# Side-chain replacements in a nanobody against a clostridial HEPN domain protein

A lone phenylalanine stands out among the lysines, glutamates and aliphatic residues of a mostly helical site on the target, a HEPN domain-containing protein from Clostridia. Every structure and binding outcome described here is computed rather than measured.

Target sequence: MDNLEVFKYRKDALFELIKEAFIEATKAHELLFKEPNGKQNEIIAALYLNKAISLMSAARSLYLSNYEILMRQEIENIFHTFNVFESEFLSNISTGHSHQWTDLEFLKFKESVETFIV

Starting nanobody (VHH): QVQLQESGGGLVQPGGSLRLSCAASGDVSRIYRVGWYRQSPGKQRELVATIFIDGTTIHVYSVKGRFTISRENAKNAWYLQMNSLKPEDTGVYYCHASLWLLKESWGQGTQVTVSS

Predicted starting complex, target first:
């Protein structure tokens, strides 16, 4: 496999992990806000978020292992917006404060993924 | 582009059932999520149920156990089975598709009326 083929293969693998993480994060966000204060829904939403975290962790490992060929500010922004969303999501579950901040940070994560990942 | 066409709405008695259908045409391969939404008179459009490309479904609490979102195995069609209908379920029901690249599509809506 030549260098261009290696780049395309690793880029495609990274993007698929991020897309899968985005779908799981979407499930978590949607479930948390469509059921008022249900403990079962909070547990299930947290499981979806944990799956998104695992996928984003795998994506970050692949990205950092191939940083010299994959580095892009747009990818850095995807990791950043996910981290902020994760933090707000967990804060919402533990404190029960308004979900308005979690909605905002999910939208930022969504836009970072959909604007760049095709 | 994706075009969505709803059908199956109508007038039904309380406790009755309806099955809504959503047919998609166009570039359907980019759909990752389909949702049913409803708009009751004087209210904002609200989510009812969602199905993701991997088959995962989410139903809002007010319809859980009564409504079921599903997908046709042959693709390009989604359904909302509505059982034990109540007057408060009355509204216009919309099919919505989320597509990659910040794209979405809405159907025209189908009227559901639950009344004696």
């Amino acid at each position: 496999m030549d260098n261009l083929e290696v780049f395309k293969y690793r880029k495609d693998a990274l993007f698929e992990l991020i897309k899968e993480a985005f779908i799981e994060a979407t499930k978590a966000h949607e479930l948390l806000f469509k059921e008022p204060n249900g403990k079962q829904n909070e547990i299930i939403a947290a499981l979806y978020l944990n799956k998104a975290i695992s996928l984003m962790s795998a994506a970050r490992s692949l990205y950092l292992s191939n940083y010299e060929i994959l580095m892009r500010q747009e990818i850095e922004n995807i990791f950043h917006t996910f981290n902020v969303f994760e933090s707000e999501f967990l804060s919402n579950i533990s404190t029960g404060h308004s979900h308005q901040w979690t909605d905002l940070e999910f939208l930022k994560f969504k836009e970072s993924v959909e604007t760049f990942i095709v | 582009q994706v075009q969505l066409q709803e059908s199956g709405g109508g007038l039904v008695q309380p406790g009755g059932s309806l099955r809504l259908s959503c047919a998609a045409s166009g570039d359907v391969s980019r759909i990752y999520r389909v949702g049913w939404y409803r708009q009751s008179p004087g209210k904002q459009r609200e989510l009812v149920a969602t199905i993701f490309i991997d088959g995962t479904t989410i139903h809002v609490y007010s319809v859980k156990g009564r409504f079921t979102i599903s997908r046709e195995n042959a693709k390009n069609a989604w359904y909302l089975q509505m059982n034990s209908l109540k007057p408060e379920d009355t509204g216009v029901y919309y099919c919505h598709a989320s597509l990659w690249l910040l794209k979405e599509s809405w159907g025209q809506g189908t009227q559901v009326t639950v009344s004696s």

Numbering runs sequentially along each chain and follows no antibody scheme. Each design is made from the template, the best sequence up to that point.

## Design 1: Arg30Gly and Arg33Lys

Both replacements fall in the binder's CDR1, where Arg30 has no lasting contact with the target and Arg33 forms a salt bridge with target Glu30. Together they are predicted to strengthen binding, and both enter the template.

Lys33 keeps the bridge, and Gly30 remains out of contact. Binder Tyr32 now rests against target Glu114, while framework Leu47 leaves Glu30. The shorter lysine may let the loop settle differently, but its contribution cannot be separated from the glycine's.

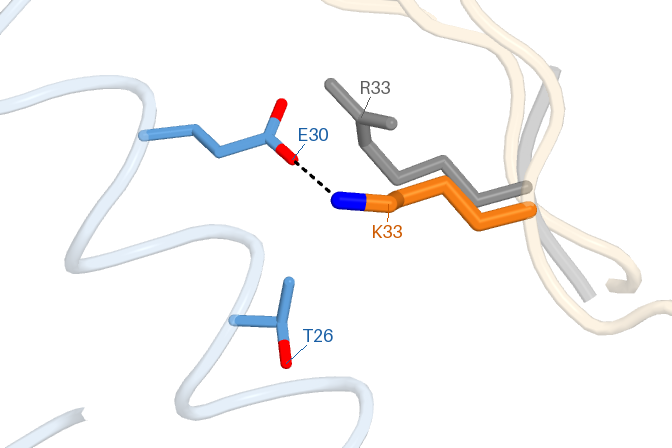
Arg33Lys is shown with the old side chain in gray, the new one in orange, and target Thr26 and Glu30 in blue. These views use one predicted model apiece and draw its polar contacts as dashes; the text goes by what most predictions agree on, which may be fewer bonds.

## Design 2: Lys33Asp

This replacement reverses the charge of the CDR1 residue paired with target Glu30. Computed binding goes down sharply, and the template keeps lysine.

No reliable binding pose emerges. A carboxylate facing Glu30 probably turns attraction into repulsion.

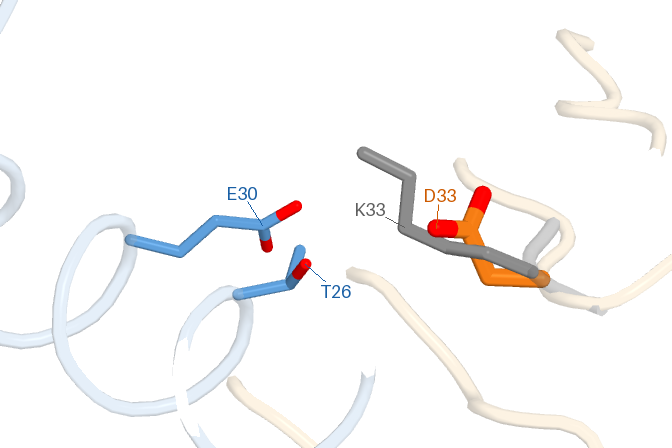
Lys33Asp is laid onto the template's pose beside target Thr26 and Glu30.

## Design 3: Lys33Gln

A neutral amide takes the place of the lysine that bridges to target Glu30. The replacement is expected to reduce affinity and is dropped.

Gln33 hydrogen-bonds to Glu30, but binder Thr50 loses its own hydrogen bond to that residue. The order of lysine, then glutamine, then aspartate suggests that positive charge matters here beyond hydrogen bonding alone.

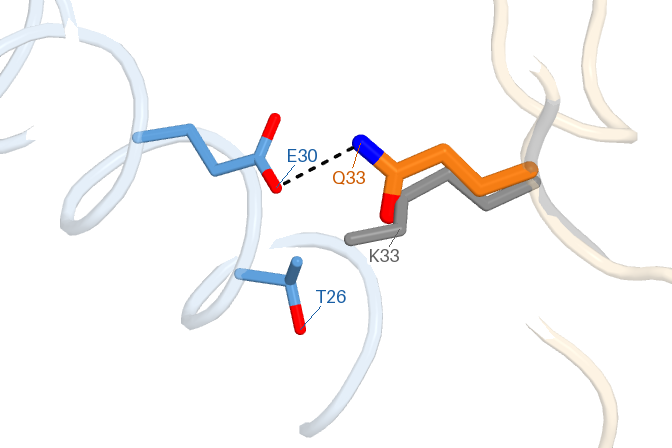
Lys33Gln appears with target Thr26 and Glu30.

## Design 4: Asp54Tyr

Tyrosine replaces CDR2 Asp54, which forms a salt bridge with target Lys27 while lying near the similarly charged Glu24. The change is predicted to weaken binding greatly, so aspartate stays.

The nanobody cannot be placed with confidence. Losing the bridge and accommodating a bulky ring probably cost more than any relief from Glu24 returns.

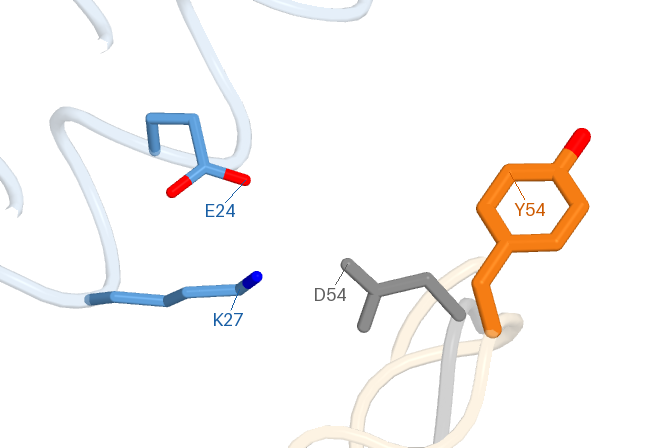
Asp54Tyr is superimposed on the template's pose near target Glu24 and Lys27.

## Design 5: Tyr32Arg and Asp54Glu

In CDR1, Tyr32 lies against target Phe22 and Glu114 and hydrogen-bonds to the latter; in CDR2, Asp54 pairs with target Lys27. With both replaced, computed binding goes down steeply, and neither replacement is kept.

There is no dependable pose to inspect. Arginine may be a poor substitute for a ring beside Phe22, or the longer acid may misalign with Lys27.

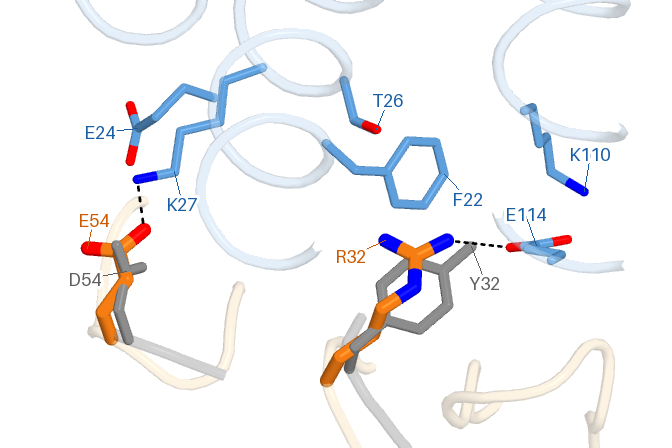
Tyr32Arg and Asp54Glu are drawn with target Phe22, Glu24, Thr26, Lys27, Lys110 and Glu114.

## Design 6: Ile58Leu and Leu102Phe

CDR2 Ile58 sits against target Lys27 and Leu31. CDR3 Leu102 touches target Glu111, Glu114 and Thr115, with a backbone hydrogen bond to Glu114. The pair of replacements is expected to reduce affinity, leaving the template unchanged.

Leu58 loses Lys27, Phe102 loses Thr115, and binder Tyr32 parts from Glu114. New contacts, including binder Trp100 with target Ile117, apparently do not compensate. Both positions remain hydrophobic, so shape is the likelier problem at one or both.

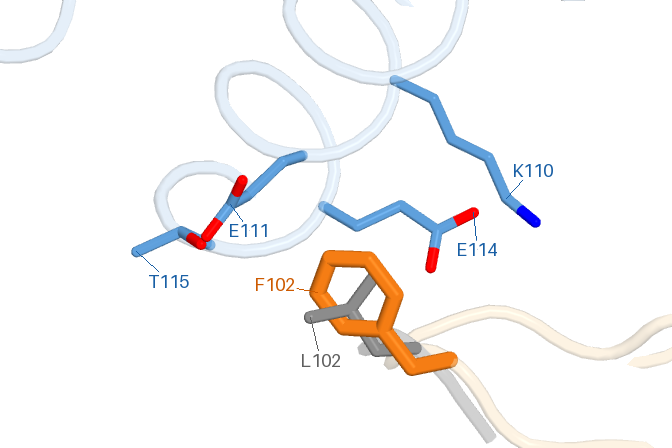
Leu102Phe is shown among target Lys110, Glu111, Glu114 and Thr115.

## Design 7: Ser98Glu

Glutamate replaces Ser98, a CDR3 residue with no consistent target contact. This is expected to enhance affinity, and Glu98 joins the template.

Glu98 forms a salt bridge with target Lys110, although it also approaches the acidic Glu114. Binder Tyr32 gains a hydrogen bond to Lys110, and binder Leu101 a backbone hydrogen bond to Glu114. The longer, charged side chain seems to reach a partner that serine cannot, outweighing the nearby repulsion.

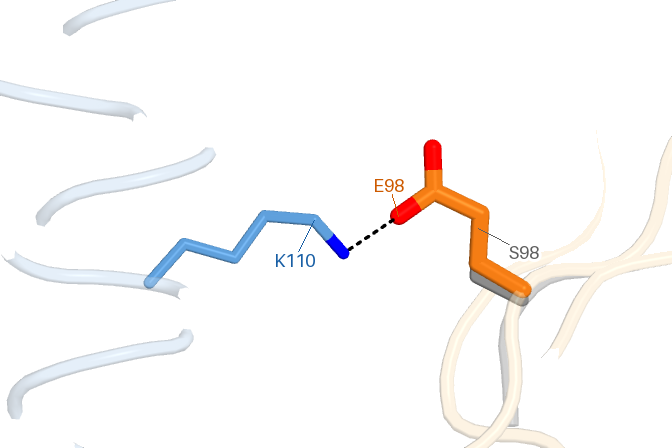
Ser98Glu is shown beside target Lys110.

## Design 8: Ile58Arg and Leu102Phe

Arginine replaces the isoleucine resting on target Lys27 and Leu31, and phenylalanine replaces the leucine beside target Glu111, Glu114 and Thr115. The combination is predicted to weaken binding severely and is set aside.

The prediction yields no trustworthy pose. A positive charge next to Lys27 and the nonpolar Leu31 is a plausible liability, though this design does not isolate it.

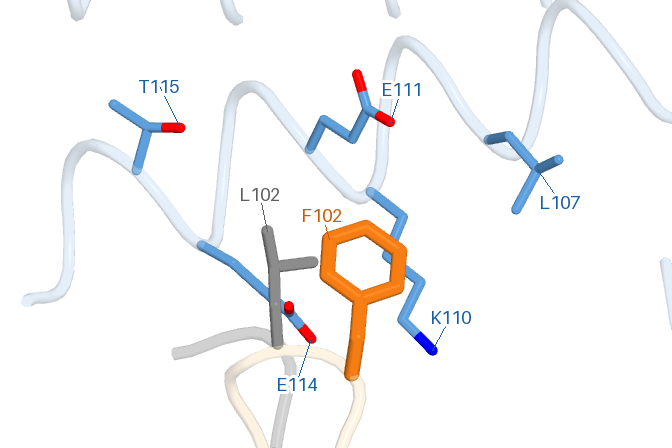
Leu102Phe appears with target Leu107, Lys110, Glu111, Glu114 and Thr115.

## Design 9: Val28Thr

CDR1 Val28, which makes no stable contact with the target, becomes a polar residue of similar shape. Computed binding is essentially unchanged, and the template retains valine.

Thr28 also finds no partner, which probably explains the indifference.

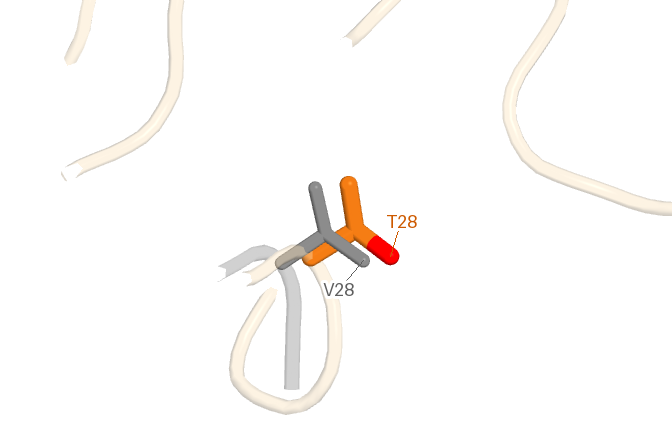
Val28Thr is shown with no target residue near enough to draw.

## Design 10: Leu101Gly

This replacement removes the side chain of CDR3 Leu101, which touches target Val118 and has a backbone hydrogen bond to target Glu114. Computed binding goes up, and Gly101 is carried forward.

The backbone bond survives while the Val118 contact disappears, so the contacts do not explain the gain. Glycine may permit a loop conformation that a side chain hinders.

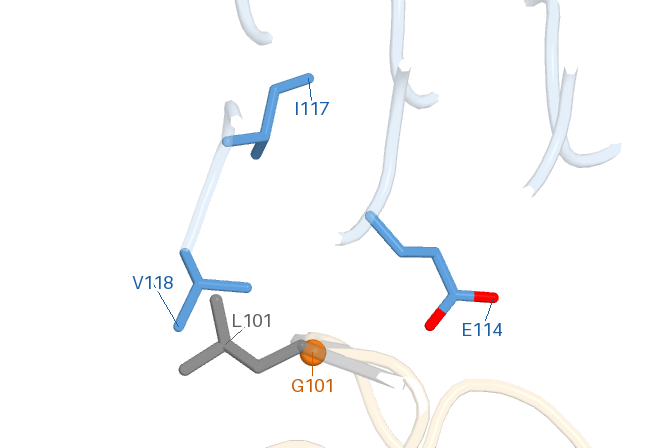
Leu101Gly is drawn with target Glu114, Ile117 and Val118.

## Design 11: Phe52Lys

Lysine replaces CDR2 Phe52, whose ring lies across target Ile23, Thr26 and Lys27. The replacement is expected to reduce affinity greatly, and phenylalanine remains.

No convincing complex is obtained. Lysine probably sacrifices a broad nonpolar contact while bringing positive charge close to Lys27.

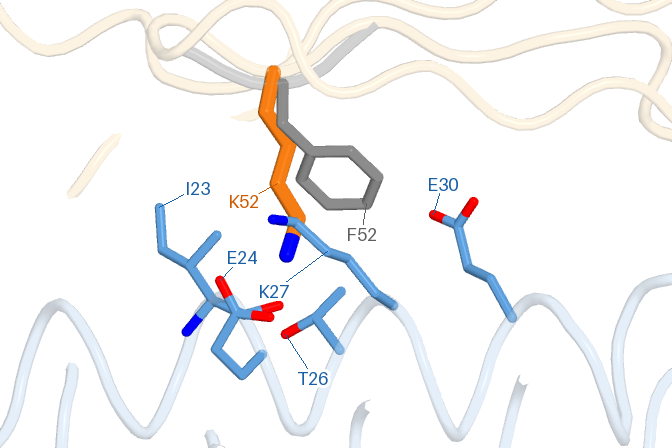
Phe52Lys is laid onto the template's pose with target Ile23, Glu24, Thr26, Lys27 and Glu30.

## Design 12: Asp54Gln and Glu98Gln

Binder Asp54 and Glu98 bridge to target Lys27 and Lys110 respectively, each near a target glutamate. Turning both into amides is predicted to weaken binding, so the acids stay.

Gln54 instead hydrogen-bonds to target Glu20 and touches Ile23, while Gln98 only grazes target Lys110 and Glu114. Taken together, the bridges appear to be worth more than the repulsion that accompanies them.

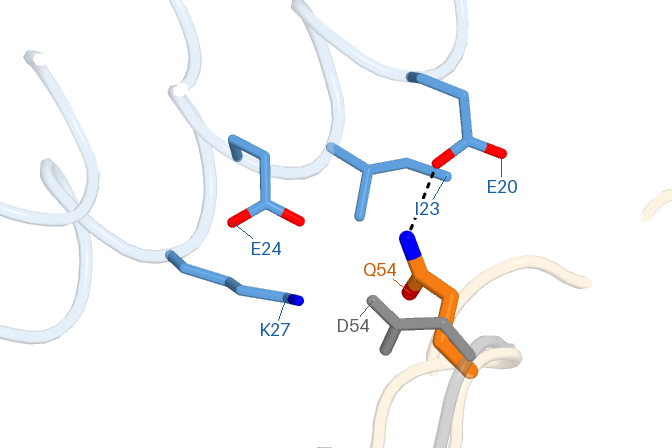
Asp54Gln is shown with target Glu20, Ile23, Glu24 and Lys27.

## Design 13: Tyr32Gln and Thr50Val

Binder Tyr32 rests on target Phe22 and Glu114 and hydrogen-bonds to Lys110 and Glu114. CDR2 Thr50 touches and hydrogen-bonds to target Glu30. On replacing both, computed binding goes down by a wide margin, and the template stands.

Gln32 still bonds to Glu114 and meets target Ile23, but loses Phe22 and Lys110. Val50, lacking a hydroxyl, no longer engages the target. Either loss could contribute to the decline.

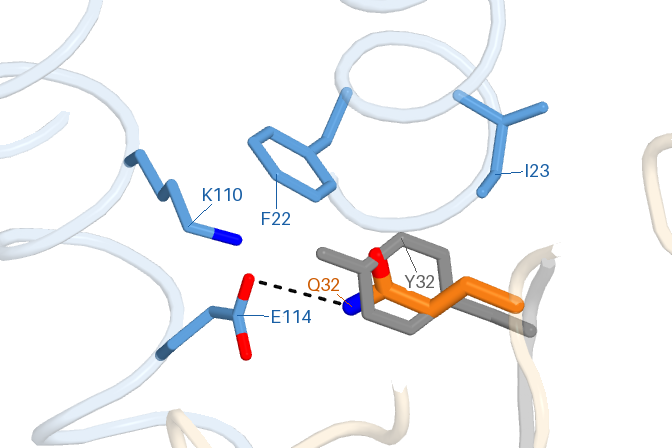
Tyr32Gln appears with target Phe22, Ile23, Lys110 and Glu114.

## Design 14: Tyr32Val

Here the tyrosine linking target Phe22, Lys110 and Glu114 is replaced on its own, by a small hydrophobic residue. This is expected to reduce affinity and is not adopted.

Val32 makes no persistent contact, and binder Trp100 loses target Ile23. The position seems to need tyrosine's reach, ring and hydroxyl more than hydrophobicity as such.

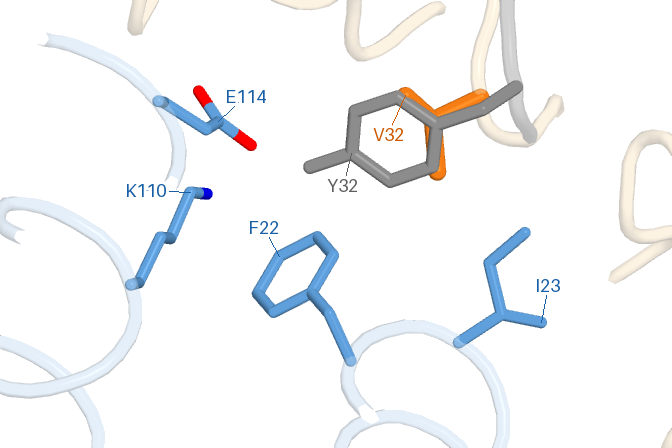
Tyr32Val is drawn beside target Phe22, Ile23, Lys110 and Glu114.

## Design 15: Phe52Trp and Ile58Asp

In CDR2, Phe52 covers target Ile23, Thr26 and Lys27, and Ile58 meets Lys27 and Leu31. The double replacement is predicted to weaken binding drastically and is discarded.

Trp52 trades Ile23 for target Glu30, and Asp58 scarcely reaches Leu31, forming no bridge with Lys27. Lost nonpolar packing is a likely cause, but the share of each replacement is unresolved.

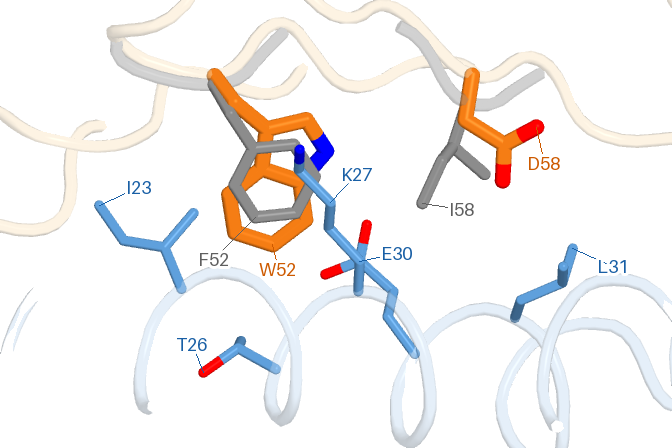
Phe52Trp and Ile58Asp are shown with target Ile23, Thr26, Lys27, Glu30 and Leu31.

## Design 16: Gly101Asn

Asparagine adds a polar side chain at CDR3 Gly101, whose contact is a backbone hydrogen bond to target Glu114. Computed binding goes down, and glycine is retained.

Asn101 only brushes target Glu114 and Val118, and binder Tyr32 loses its hold on Lys110 and Glu114. Since glycine outperforms both leucine and asparagine, small size or backbone freedom probably helps this loop to seat.

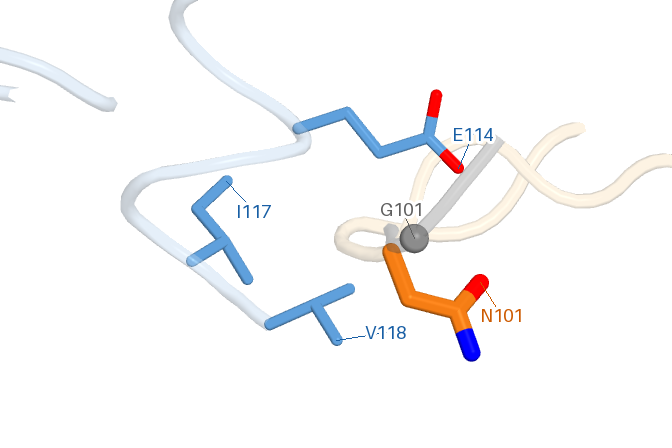
Gly101Asn appears with target Glu114, Ile117 and Val118.

## Design 17: Leu102Phe

Phenylalanine is now the sole replacement, at the CDR3 leucine lying among target Lys110, Glu111, Glu114 and Thr115. It is expected to reduce affinity, so leucine stays.

Phe102 keeps the backbone bond to Glu114, but its packing shifts toward target Leu107 and away from Glu114 and Thr115. Binder Tyr32 also separates from Lys110 and Glu114. The larger ring probably disturbs this neighboring network, and may have contributed to the outcomes of designs 6 and 8.

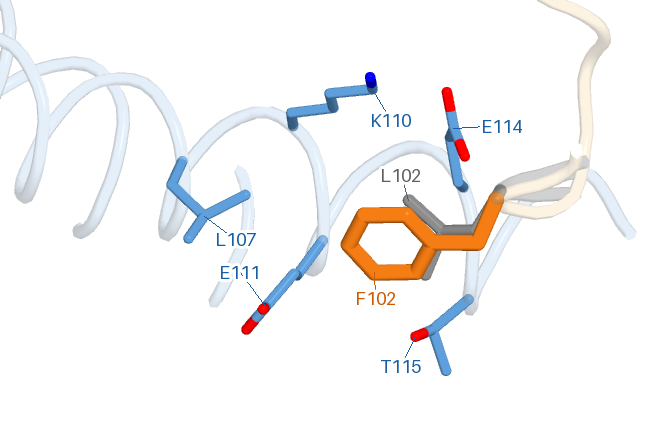
Leu102Phe is shown among target Leu107, Lys110, Glu111, Glu114 and Thr115.

## The best design and the target's preferences

Design 10 is the best overall, carrying Arg30Gly, Arg33Lys, Ser98Glu and Leu101Gly. It is predicted to bind far more strongly than the starting nanobody, and its interface is modelled with confidence.

Final sequence: QVQLQESGGGLVQPGGSLRLSCAASGDVSGIYKVGWYRQSPGKQRELVATIFIDGTTIHVYSVKGRFTISRENAKNAWYLQMNSLKPEDTGVYYCHAELWGLKESWGQGTQVTVSS

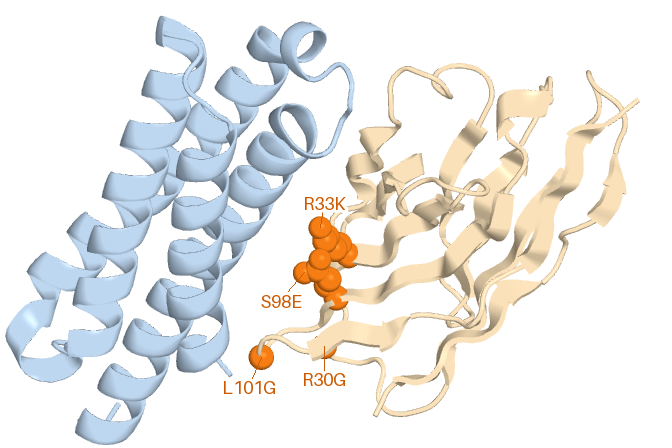
The whole final complex shows the target in pale blue and the binder in pale orange, with side chains that differ from the start as orange spheres.

The predictions favor a binder that answers the target's mixed charges locally: Lys33 and the hydroxyl of Thr50 facing target Glu30, Asp54 facing target Lys27, and Glu98 facing target Lys110. Among these they favor closely fitted packing, with binder Phe52 over target Ile23, Thr26 and Lys27, and binder Ile58 against Lys27 and Leu31. Tyrosine is preferred at binder position 32, where it joins target Phe22 to the polar pair Lys110 and Glu114. In CDR3, glycine at 101 and leucine at 102 are favored, both with backbone bonds to Glu114. Binder Trp100 covers target Lys19, Phe22, Ile23 and Glu114, although no alternative to it is tested.

The predictions argue against reversing or neutralizing the paired charges, removing the ring at binder position 32, placing lysine at 52, and enlarging the side chains at 101 or 102. Charge at binder position 58 also looks unfavorable, though that evidence comes only from double replacements.